A tryptophan sits in a loop on the surface of our target, an endonuclease/exonuclease/phosphatase domain-containing protein from Gammaproteobacteria. Around it lie several phenylalanines and a scattering of lysines and arginines, so the site offers both oily rings and positive charge.

The target sequence: MIKSRYSKVESLKIMGLASKQVLGPDINILLWNVFKCGKNGWRDDFLKLMENKDLILLQEAILNSPLDPHFNKSLKHQWIMARSFRNVKTNIETGVKTGSTVTANKHYFAASKHSEPISNTKKMLLATVYPLDTSAQSLLVLNCHIINFVSFKKFRAHLKQVFQTLEHHTGPILLAGDFNTWNGKRLKYFTEQALSFSLQEVEMKRQPRLSHLFQHLDHVYCRGLEIVDALVHTDIHSSDHYPISLSLRTLSPAK

The starting design, an 84-residue minibinder: MFFFPSASSRRRRLISLAMIILVEYEDLLEDLDDDDDDDDGTPSAQFLKDLKRRVVEYAESSEDFPSLFAQILRELRRNLRRRR

Folding the sequences together gives this model.
Amino acid sequence: MIKSRYSKVESLKIMGLASKQVLGPDINILLWNVFKCGKNGWRDDFLKLMENKDLILLQEAILNSPLDPHFNKSLKHQWIMARSFRNVKTNIETGVKTGSTVTANKHYFAASKHSEPISNTKKMLLATVYPLDTSAQSLLVLNCHIINFVSFKKFRAHLKQVFQTLEHHTGPILLAGDFNTWNGKRLKYFTEQALSFSLQEVEMKRQPRLSHLFQHLDHVYCRGLEIVDALVHTDIHSSDHYPISLSLRTLSPAK
Amino acid sequence: MFFFPSASSRRRRLISLAMIILVEYEDLLEDLDDDDDDDDGTPSAQFLKDLKRRVVEYAESSEDFPSLFAQILRELRRNLRRRR
């Protein structure tokens, strides 16, 4: 066990202030596994990409770094982070982070039931609920980072936690993240589960041509929203994952 | 991935390939043994944990991946023969 590298951390952290009252009618979204902000150019790329975004879903996001003031002092986005672990040497904490121009009405997080091998760390899901411009409906947003390098049985166990979070929500859903679906059986299981909840895949206009071993790791599914556009930023190399920009729209009531 | 924060992109891809091979072998063993209720503490679970650890150790200290890869395949072949 590698206890000397990583320690437990208090999971939930809320930072910054929202700037809007409701999401919509247009909802612009950034999805990005930021690889612990470890590659050159990450900060400038992120600041440019986050312009005009209503929702920002980050995996492998960090806390206790020189970037903290950007989030703590935000007047545009409320940031909610579900932290998984702290590096005992650097004191840097890692998890999933969701930003929104609207204050979440509710939030929920869960760590994976199982741990990744060797590091003995868990991966997080973060659920947040936002008021929409369309009357009484609320959007459930799941930001997921699924455990990697575990057996298919353990992979399915983590996905069950994700889909159980969706079970009682009757409104629109955005399900997005890094699902680590690196082979056909994992991808098939994930796809079948998403379809069983009446979710629609958001197809990407420019699918990245990674090695065939890493194809289809990042996914977006939605329900009760119009899909307007989705773009994979293949020109950005400041992470091992390409950023994904999405444009969704709330469904207008008949008038 | 948190295992390999400073490794080059090529090195991280090769390490991920090795880990994926070990997980595919783990999945194969689970398919052959339907009574697998707990993978902690079994000889097969410990064997795979040890191999995954060696991959991480190579990622942090060595760039001799072809040697590591050949060793992994040899250990998997030996383990498969022993299970019968």
């Amino acid at each position: 066990m590698i206890k000397s590298r990583y320690s437990k951390v208090e999971s939930l952290k809320i930072m910054g202030l929202a700037s809007k009252q409701v999401l919509g009618p247009d909802i612009n979204i950034l999805l990005w596994n930021v690889f612990k902000c470890g590659k050159n150019g990450w900060r400038d790329d992120f600041l440019k990409l986050m312009e005009n975004k209503d929702l920002i879903l980050l995996q492998e996001a960090i806390l206790n770094s020189p970037l903290d003031p950007h989030f703590n002092k935000s007047l545009k986005h409320q940031w909610i982070m579900a932290r998984s672990f702290r590096n005992v040497k650097t004191n840097i904490e890692t998890g999933v982070k969701t930003g929104s121009t609207v204050t979440a009405n509710k939030h929920y997080f869960a760590a994976s039931k199982h741990s990744e091998p060797i590091s003995n760390t868990k991966k997080m899901l973060l659920a947040t609920v936002y008021p929409l411009d369309t009357s009484a409906q609320s959007l459930l947003v799941l930001n997921c980072h699924i455990i990697n390098f575990v057996s298919f049985k353990k992979f399915r166990a983590h996905l069950k936690q994700v889909f159980q979070t969706l079970e009682h929500h009757t409104g629109p859903i955005l399900l997005a993240g890094d699902f680590n679906t690196w082979n056909g059986k994992r991808l098939k299981y994930f796809t079948e589960q998403a379809l069983s909840f009446s979710l629609q895949e958001v197809e990407m206009k420019r699918q990245p041509r990674l090695s065939h071993l890493f194809q289809h790791l990042d996914h977006v599914y939605c329900r009760g929203l119009e899909i307007v556009d989705a773009l994979v930023h293949t020109d950005i190399h400041s992470s091992d994952h390409y950023p994904i920009s999405l444009s969704l729209r709330t469904l207008s009531p008949a008038k | 991935m948190f295992f390999f924060p400073s490794a080059s992109s090529r090195r991280r891809r090769l390490i991920s390939l090795a880990m994926i091979i070990l997980v595919e072998y783990e999945d194969l063993l689970e398919d052959l043994d339907d009574d697998d209720d707990d993978d902690d503490g079994t000889p097969s679970a410990q064997f795979l944990k040890d191999l995954k650890r060696r991959v991480v150790e190579y990622a942090e200290s060595s760039e001799d991946f072809p040697s590591l890869f050949a060793q992994i395949l040899r250990e998997l072949r030996r383990n498969l023969r022993r299970r019968r």

All structures and outcomes here come from computational prediction and may not match real binding. Each candidate makes its swaps in the best design so far, which we call the template. Swaps are always in the binder; residues numbered above 84 belong to the target, and its lower-numbered ones are flagged as such.

The binder's first helix lies across that tryptophan, Trp182, and its neighbor Phe149, while the second helix reaches Pro117 and Ile118.

We begin with M19L/I20Y in the first helix, where Met19 rests against Phe149 and Ile20 against Trp182. In the starting design, the pair seems favorable to predicted binding, and the result becomes the template. Leu19 keeps Phe149 and adds Ile118. Tyr20 touches both aromatic rings and hydrogen-bonds to Asn148. A ring with a polar tip plausibly suits this mixed surface, though either swap could be responsible.

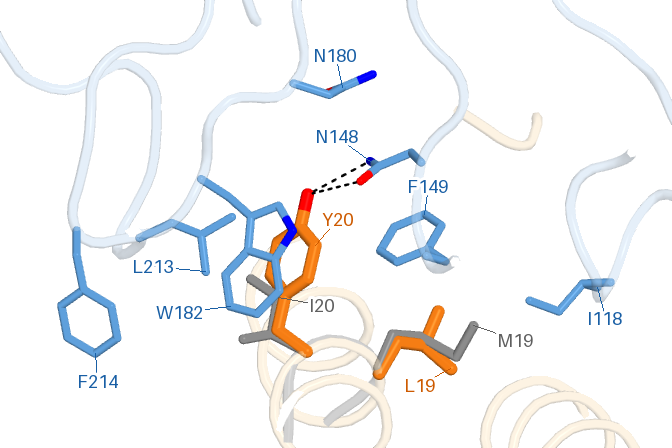
I20Y and M19L near Ile118, Asn148, Phe149 and Trp182, with old side chains in gray, new ones in orange and target residues in blue. The close-ups each come from a single predicted structure, whose polar contacts are dashed; the text counts only contacts that most of the models share.

Y20M/K52R changes that tyrosine along with Lys52, which lies along Pro117 and Ile118 and hydrogen-bonds to the Phe149 backbone. The predicted outcome for engagement of the target is a large loss. The binder shifts, Met20 has no bond to Asn148, and Arg52 retains only Pro117. Both swaps give up a hydrogen bond, which may explain why similar greasiness and charge are not enough.

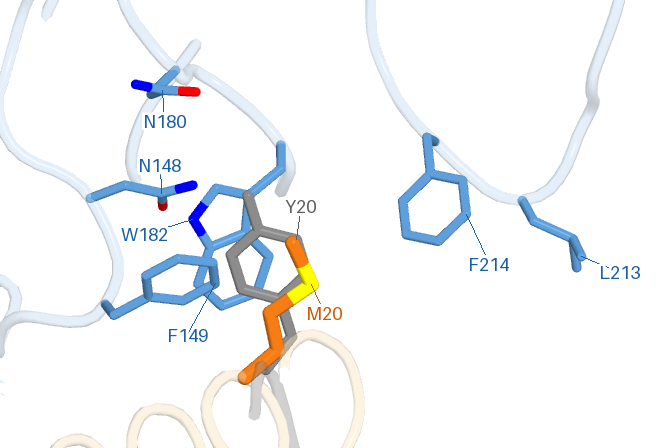
Y20M beside Asn148, Phe149 and Trp182.

Y20R/D40E again replaces the tyrosine at Asn148, and lengthens Asp40, a loop residue salt-bridged to Lys154. According to the prediction, this variant binds worse than the template. Glu40 keeps the bridge, and Arg20 still touches Phe149 and Trp182 but misses Asn148. That makes position 20 the likelier cause.

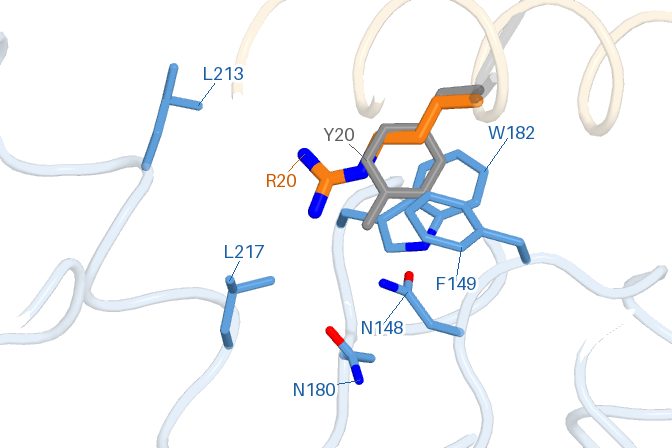
Y20R among Asn148, Phe149 and Trp182.

Next comes F3I/E26Y. Phe3, in the binder's opening loop, has no regular partner in the template, while Glu26 leans on Ser151. Together the swaps appear highly unfavorable to modelled binding. The binder cannot be placed reliably, leaving no new contacts to read. A bulky ring may fit poorly beside Ser151, but that is a guess.

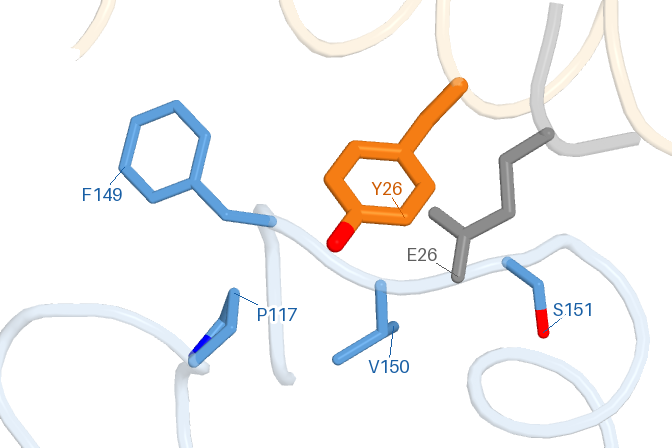
E26Y near Phe149, Val150 and Ser151.

L19F/D27N enlarges the leucine touching Ile118 and Phe149, and neutralizes Asp27. That aspartate sits against Phe152, hydrogen-bonds to its backbone and forms a salt bridge with Arg186. The computed result is a steep loss, with no dependable binding position. Asparagine lacks the charge for the bridge, and phenylalanine might crowd its neighbors.

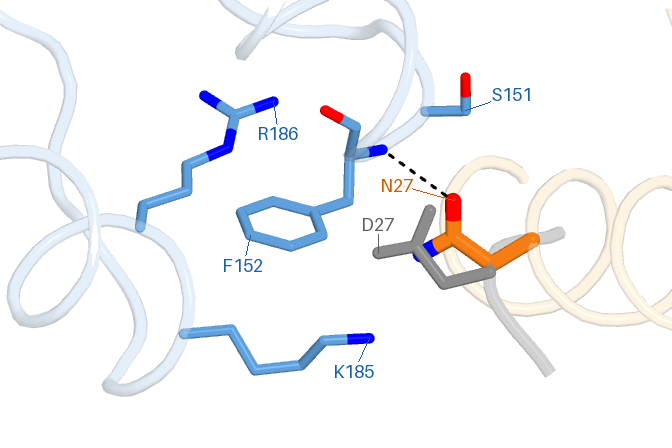
D27N beside Phe152, Lys185 and Arg186.

F3V/R53Q alters two peripheral residues: the unpartnered Phe3, and Arg53, which only grazes Ile118. The variant is predicted to bind less well than the template. Val3 finds no lasting partner and Gln53 stays marginal, but the binder shifts and its Phe2 leaves Phe149. The contacts at the swapped positions do not explain the drop.

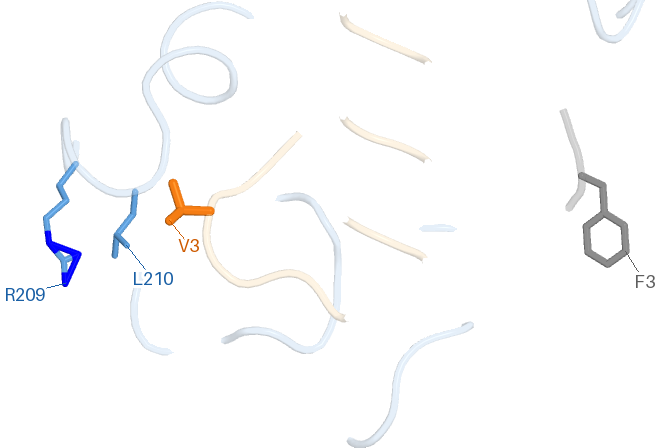
F3V with Arg209 and Leu210, the old binder laid onto the new pose.

V23A/D27Q trims Val23, which touches Phe149 and Trp182, and replaces the aspartate paired with Arg186. In the template, these swaps look strongly unfavorable to predicted binding. Ala23 trades both rings for Val150. Gln27 hydrogen-bonds to the backbones of Phe152 and Lys153, but the Arg186 bridge is gone, as is one between binder Asp31 and Lys185. New polar contacts, including bridges from binder Glu24 and Glu26, apparently cannot compensate.

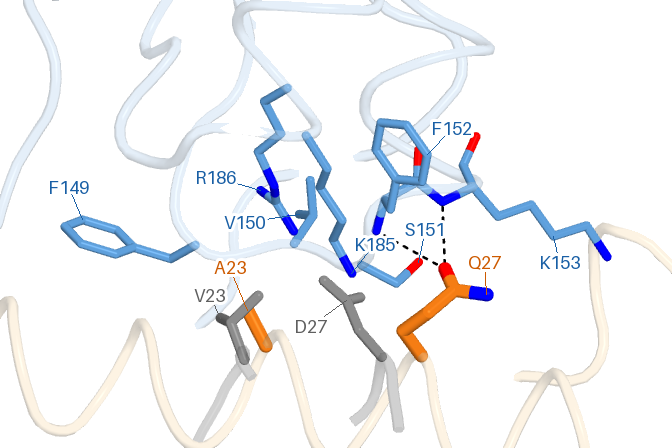
D27Q and V23A near Phe149, Val150, Phe152, Lys153 and Arg186.

E26G/K52E removes the side chain resting on Ser151 and reverses the charge of the lysine bonded to Phe149. The expected effect on engagement is a large loss, and the model finds no trustworthy placement. Glycine tends to weaken helices, and a glutamate side chain cannot donate lysine's hydrogen bond, so both are suspects.

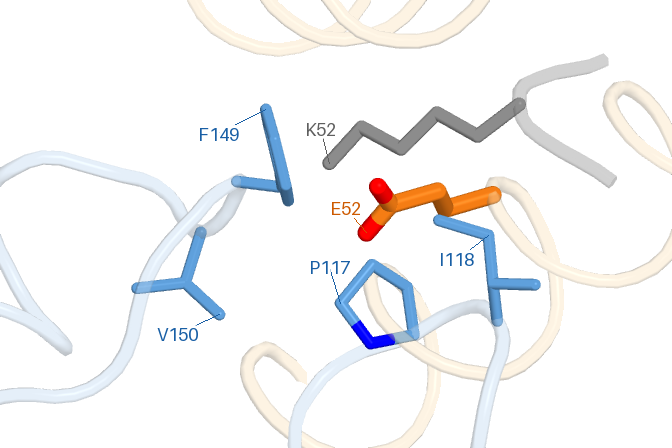
K52E near Pro117, Ile118 and Phe149, the variant laid onto the earlier design's pose.

In R12D/V56A, the outgoing Arg12 bridges to Asp240 while sitting close to the target's like-charged Lys39, and Val56 touches Ile118. By the prediction, this candidate binds worse than the template. Asp12 makes no consistent contact, perhaps because Asp240 repels it. Ala56 still reaches Ile118, but the binder shifts: its Lys52 leaves Pro117 and Ile118, and its Asp40 loses Lys154.

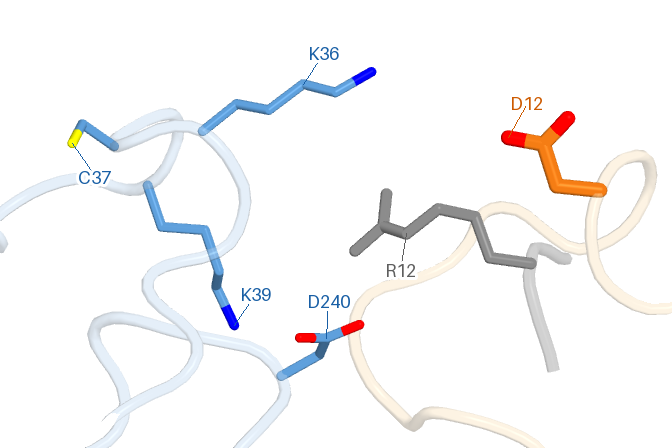
R12D near the target's Lys36, Lys39 and Asp240.

D40E/K52F lengthens the acid paired with Lys154 and puts a ring in place of the lysine beside Pro117, Ile118 and Phe149. This seems very unfavorable to computed binding, and no convincing complex emerges. Glu40 kept its bridge earlier, so suspicion falls on Phe52, which is hydrophobic but has no side-chain donor for the Phe149 backbone.

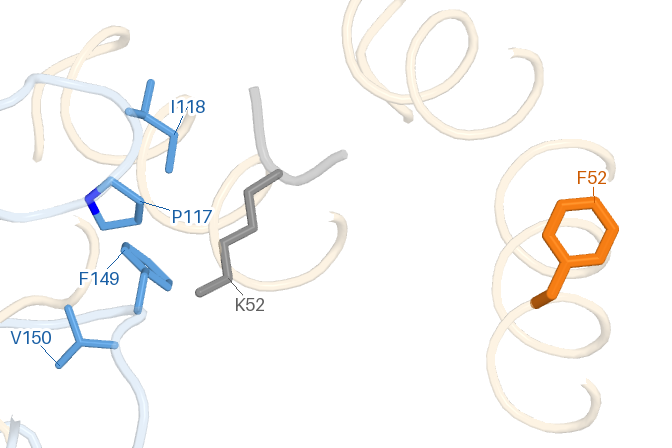
K52F near Pro117, Ile118 and Phe149, the variant laid onto the earlier design's pose.

E24K/D27F replaces two acids, Glu24 against Trp182 and Asp27 at Phe152 and Arg186. The modelled outcome is a heavy loss, with the binder's position left uncertain. Removing both negative charges and adding a positive one near Lys185 and Arg186 probably works against the local electrostatics.

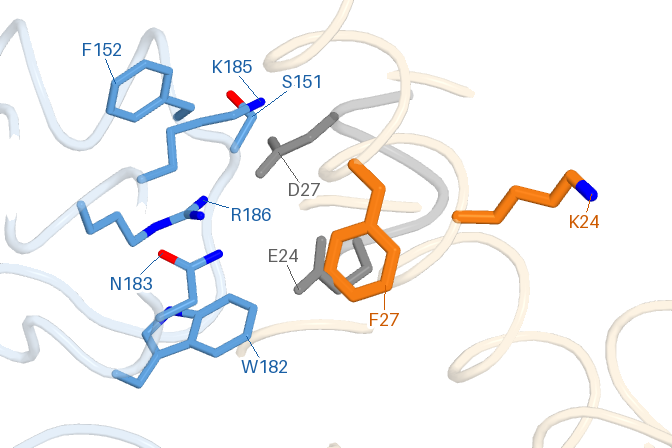
D27F and E24K near Phe152, Trp182, Lys185 and Arg186, the variant laid onto the earlier design's pose.

L19V/Y20W shrinks the leucine at Ile118 and Phe149 and enlarges the tyrosine that spans Asn148, Phe149 and Trp182. The prediction has it binding more weakly than the template. Val19 exchanges Ile118 for Trp182. Trp20 contacts Trp182 and Asn183, hydrogen-bonding to the former's backbone, but abandons Asn148 and Phe149. The binder shifts, suggesting that a larger ring does not fit the way tyrosine does.

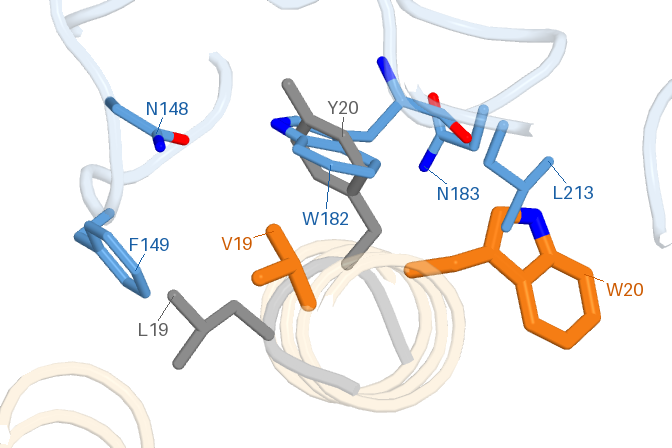
Y20W and L19V around Asn148, Phe149, Trp182 and Asn183, the old binder laid onto the new pose.

M1D/R13E introduces two acids. Met1 touches the target's Lys36, while Arg13, in the first helix, has no stable partner. The combination appears favorable to predicted binding, and becomes the new template. Asp1 forms a salt bridge with that lysine, and Glu13 settles against Phe214, although binder Phe2 loses Phe149. Extra negative charge may suit this lysine-rich target, but neither swap is tested alone.

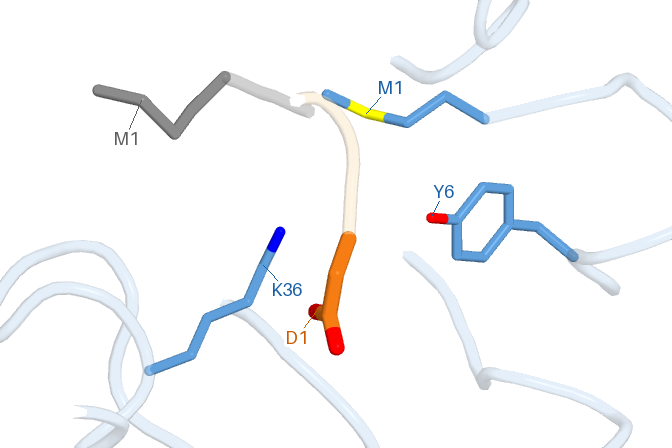
M1D near the target's Met1, Tyr6 and Lys36, the old binder laid onto the new pose.

L22V/V23T changes Leu22, which makes no regular target contact, and Val23, which lies against Phe149 and Trp182. The predicted outcome is an improvement, and both swaps join the template. Val22 remains unpartnered, Thr23 keeps only Trp182, and binder Glu30 now nestles against Ser151. Threonine preserves valine's branched shape while adding polarity, but the contacts offer no clear reason for the gain.

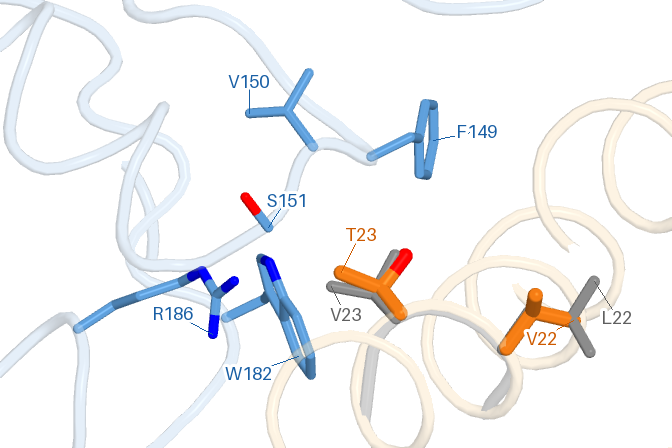
V23T and L22V near Phe149, Val150, Ser151 and Trp182.

E26M/E63D replaces the glutamate on Ser151 and shortens Glu63, a loop residue with no persistent contact. This variant is computed to bind far worse than the template, without a reliable placement. Tyrosine, glycine and methionine at position 26 have now all accompanied large losses. The acid may matter, perhaps because Lys153 and Lys154 are nearby, though each came with a second swap.

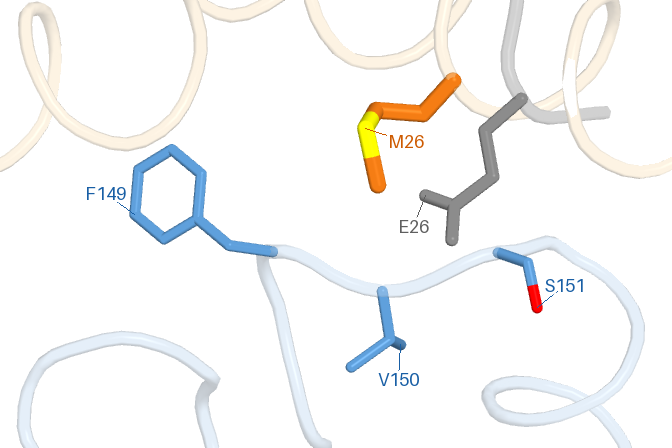
E26M beside Phe149, Val150 and Ser151.

P5D/K52F pairs a swap at Pro5, which brushes the target's Phe35, with another try at replacing the lysine bonded to Phe149. The pair looks sharply unfavorable to modelled binding, and again the complex is uncertain. Seeing the same result with two different companions strengthens the case against Phe52.

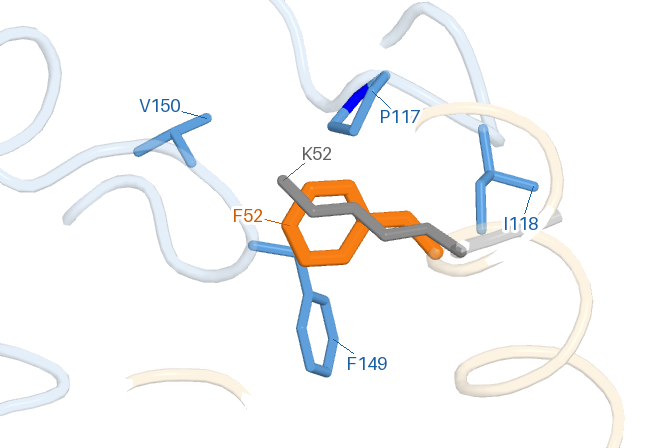
K52F facing Pro117, Ile118, Phe149 and Val150.

E13R/D37E restores the original arginine and lengthens binder Asp37, which skims Lys153. In the template, Glu13 touches Leu213 and Phe214 and hydrogen-bonds to the Leu213 backbone. The predicted outcome is essentially no change, so the template stays. Arg13 makes no lasting contact, Glu37 remains marginal, and binder Asp1 loses its bridge to the target's Lys36. These contacts seem dispensable, which cautions against crediting the earlier gain to any one of them.

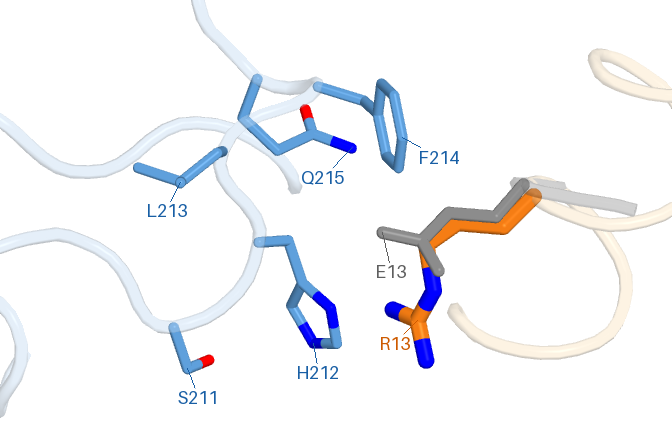
E13R beside His212, Leu213 and Phe214.

The best design overall carries M1D/R13E/M19L/I20Y/L22V/V23T. It is predicted to bind far better than the start, with a confidently modelled interface.

Its sequence: DFFFPSASSRRRELISLALYIVTEYEDLLEDLDDDDDDDDGTPSAQFLKDLKRRVVEYAESSEDFPSLFAQILRELRRNLRRRR

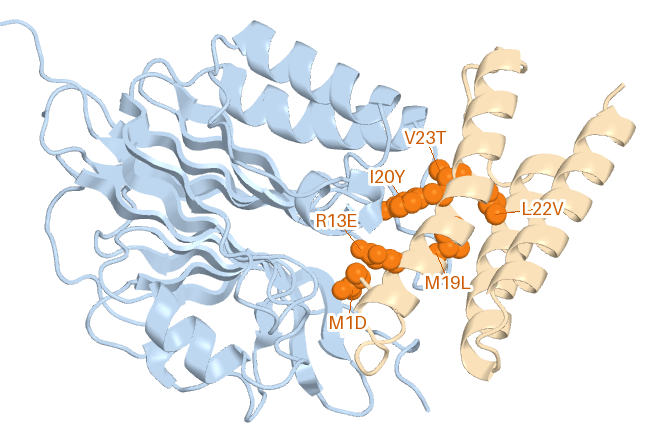
The final complex, with the target in pale blue, the binder in pale orange and the side chains that differ from the start as orange spheres.

So what does this target want? Since the swaps came in pairs, each preference is an inference. The predictions favor a helix laid over Phe149 and Trp182, with leucine at binder position 19, a small branched residue such as threonine at 23, and tyrosine at 20. Tyrosine alone, of the residues tried there, touches both rings and also bonds to Asn148.

Further along the helix, they favor acids: Glu24 at Trp182 and Asn183, Glu26 at Ser151, and especially Asp27 at Phe152 and Arg186. Two positive binder residues also look worth keeping, Arg12 for Asp240 and Lys52 for the Phe149 backbone and the Pro117 and Ile118 patch. Position 13 appears more forgiving.

The swaps to avoid, on these predictions, are those that strip the charge from 26 or 27, reverse it at 12 or 24, or replace Lys52, even with arginine. Despite the site's many rings, extra hydrophobic bulk is no substitute in these models for a well-placed hydrogen bond or salt bridge.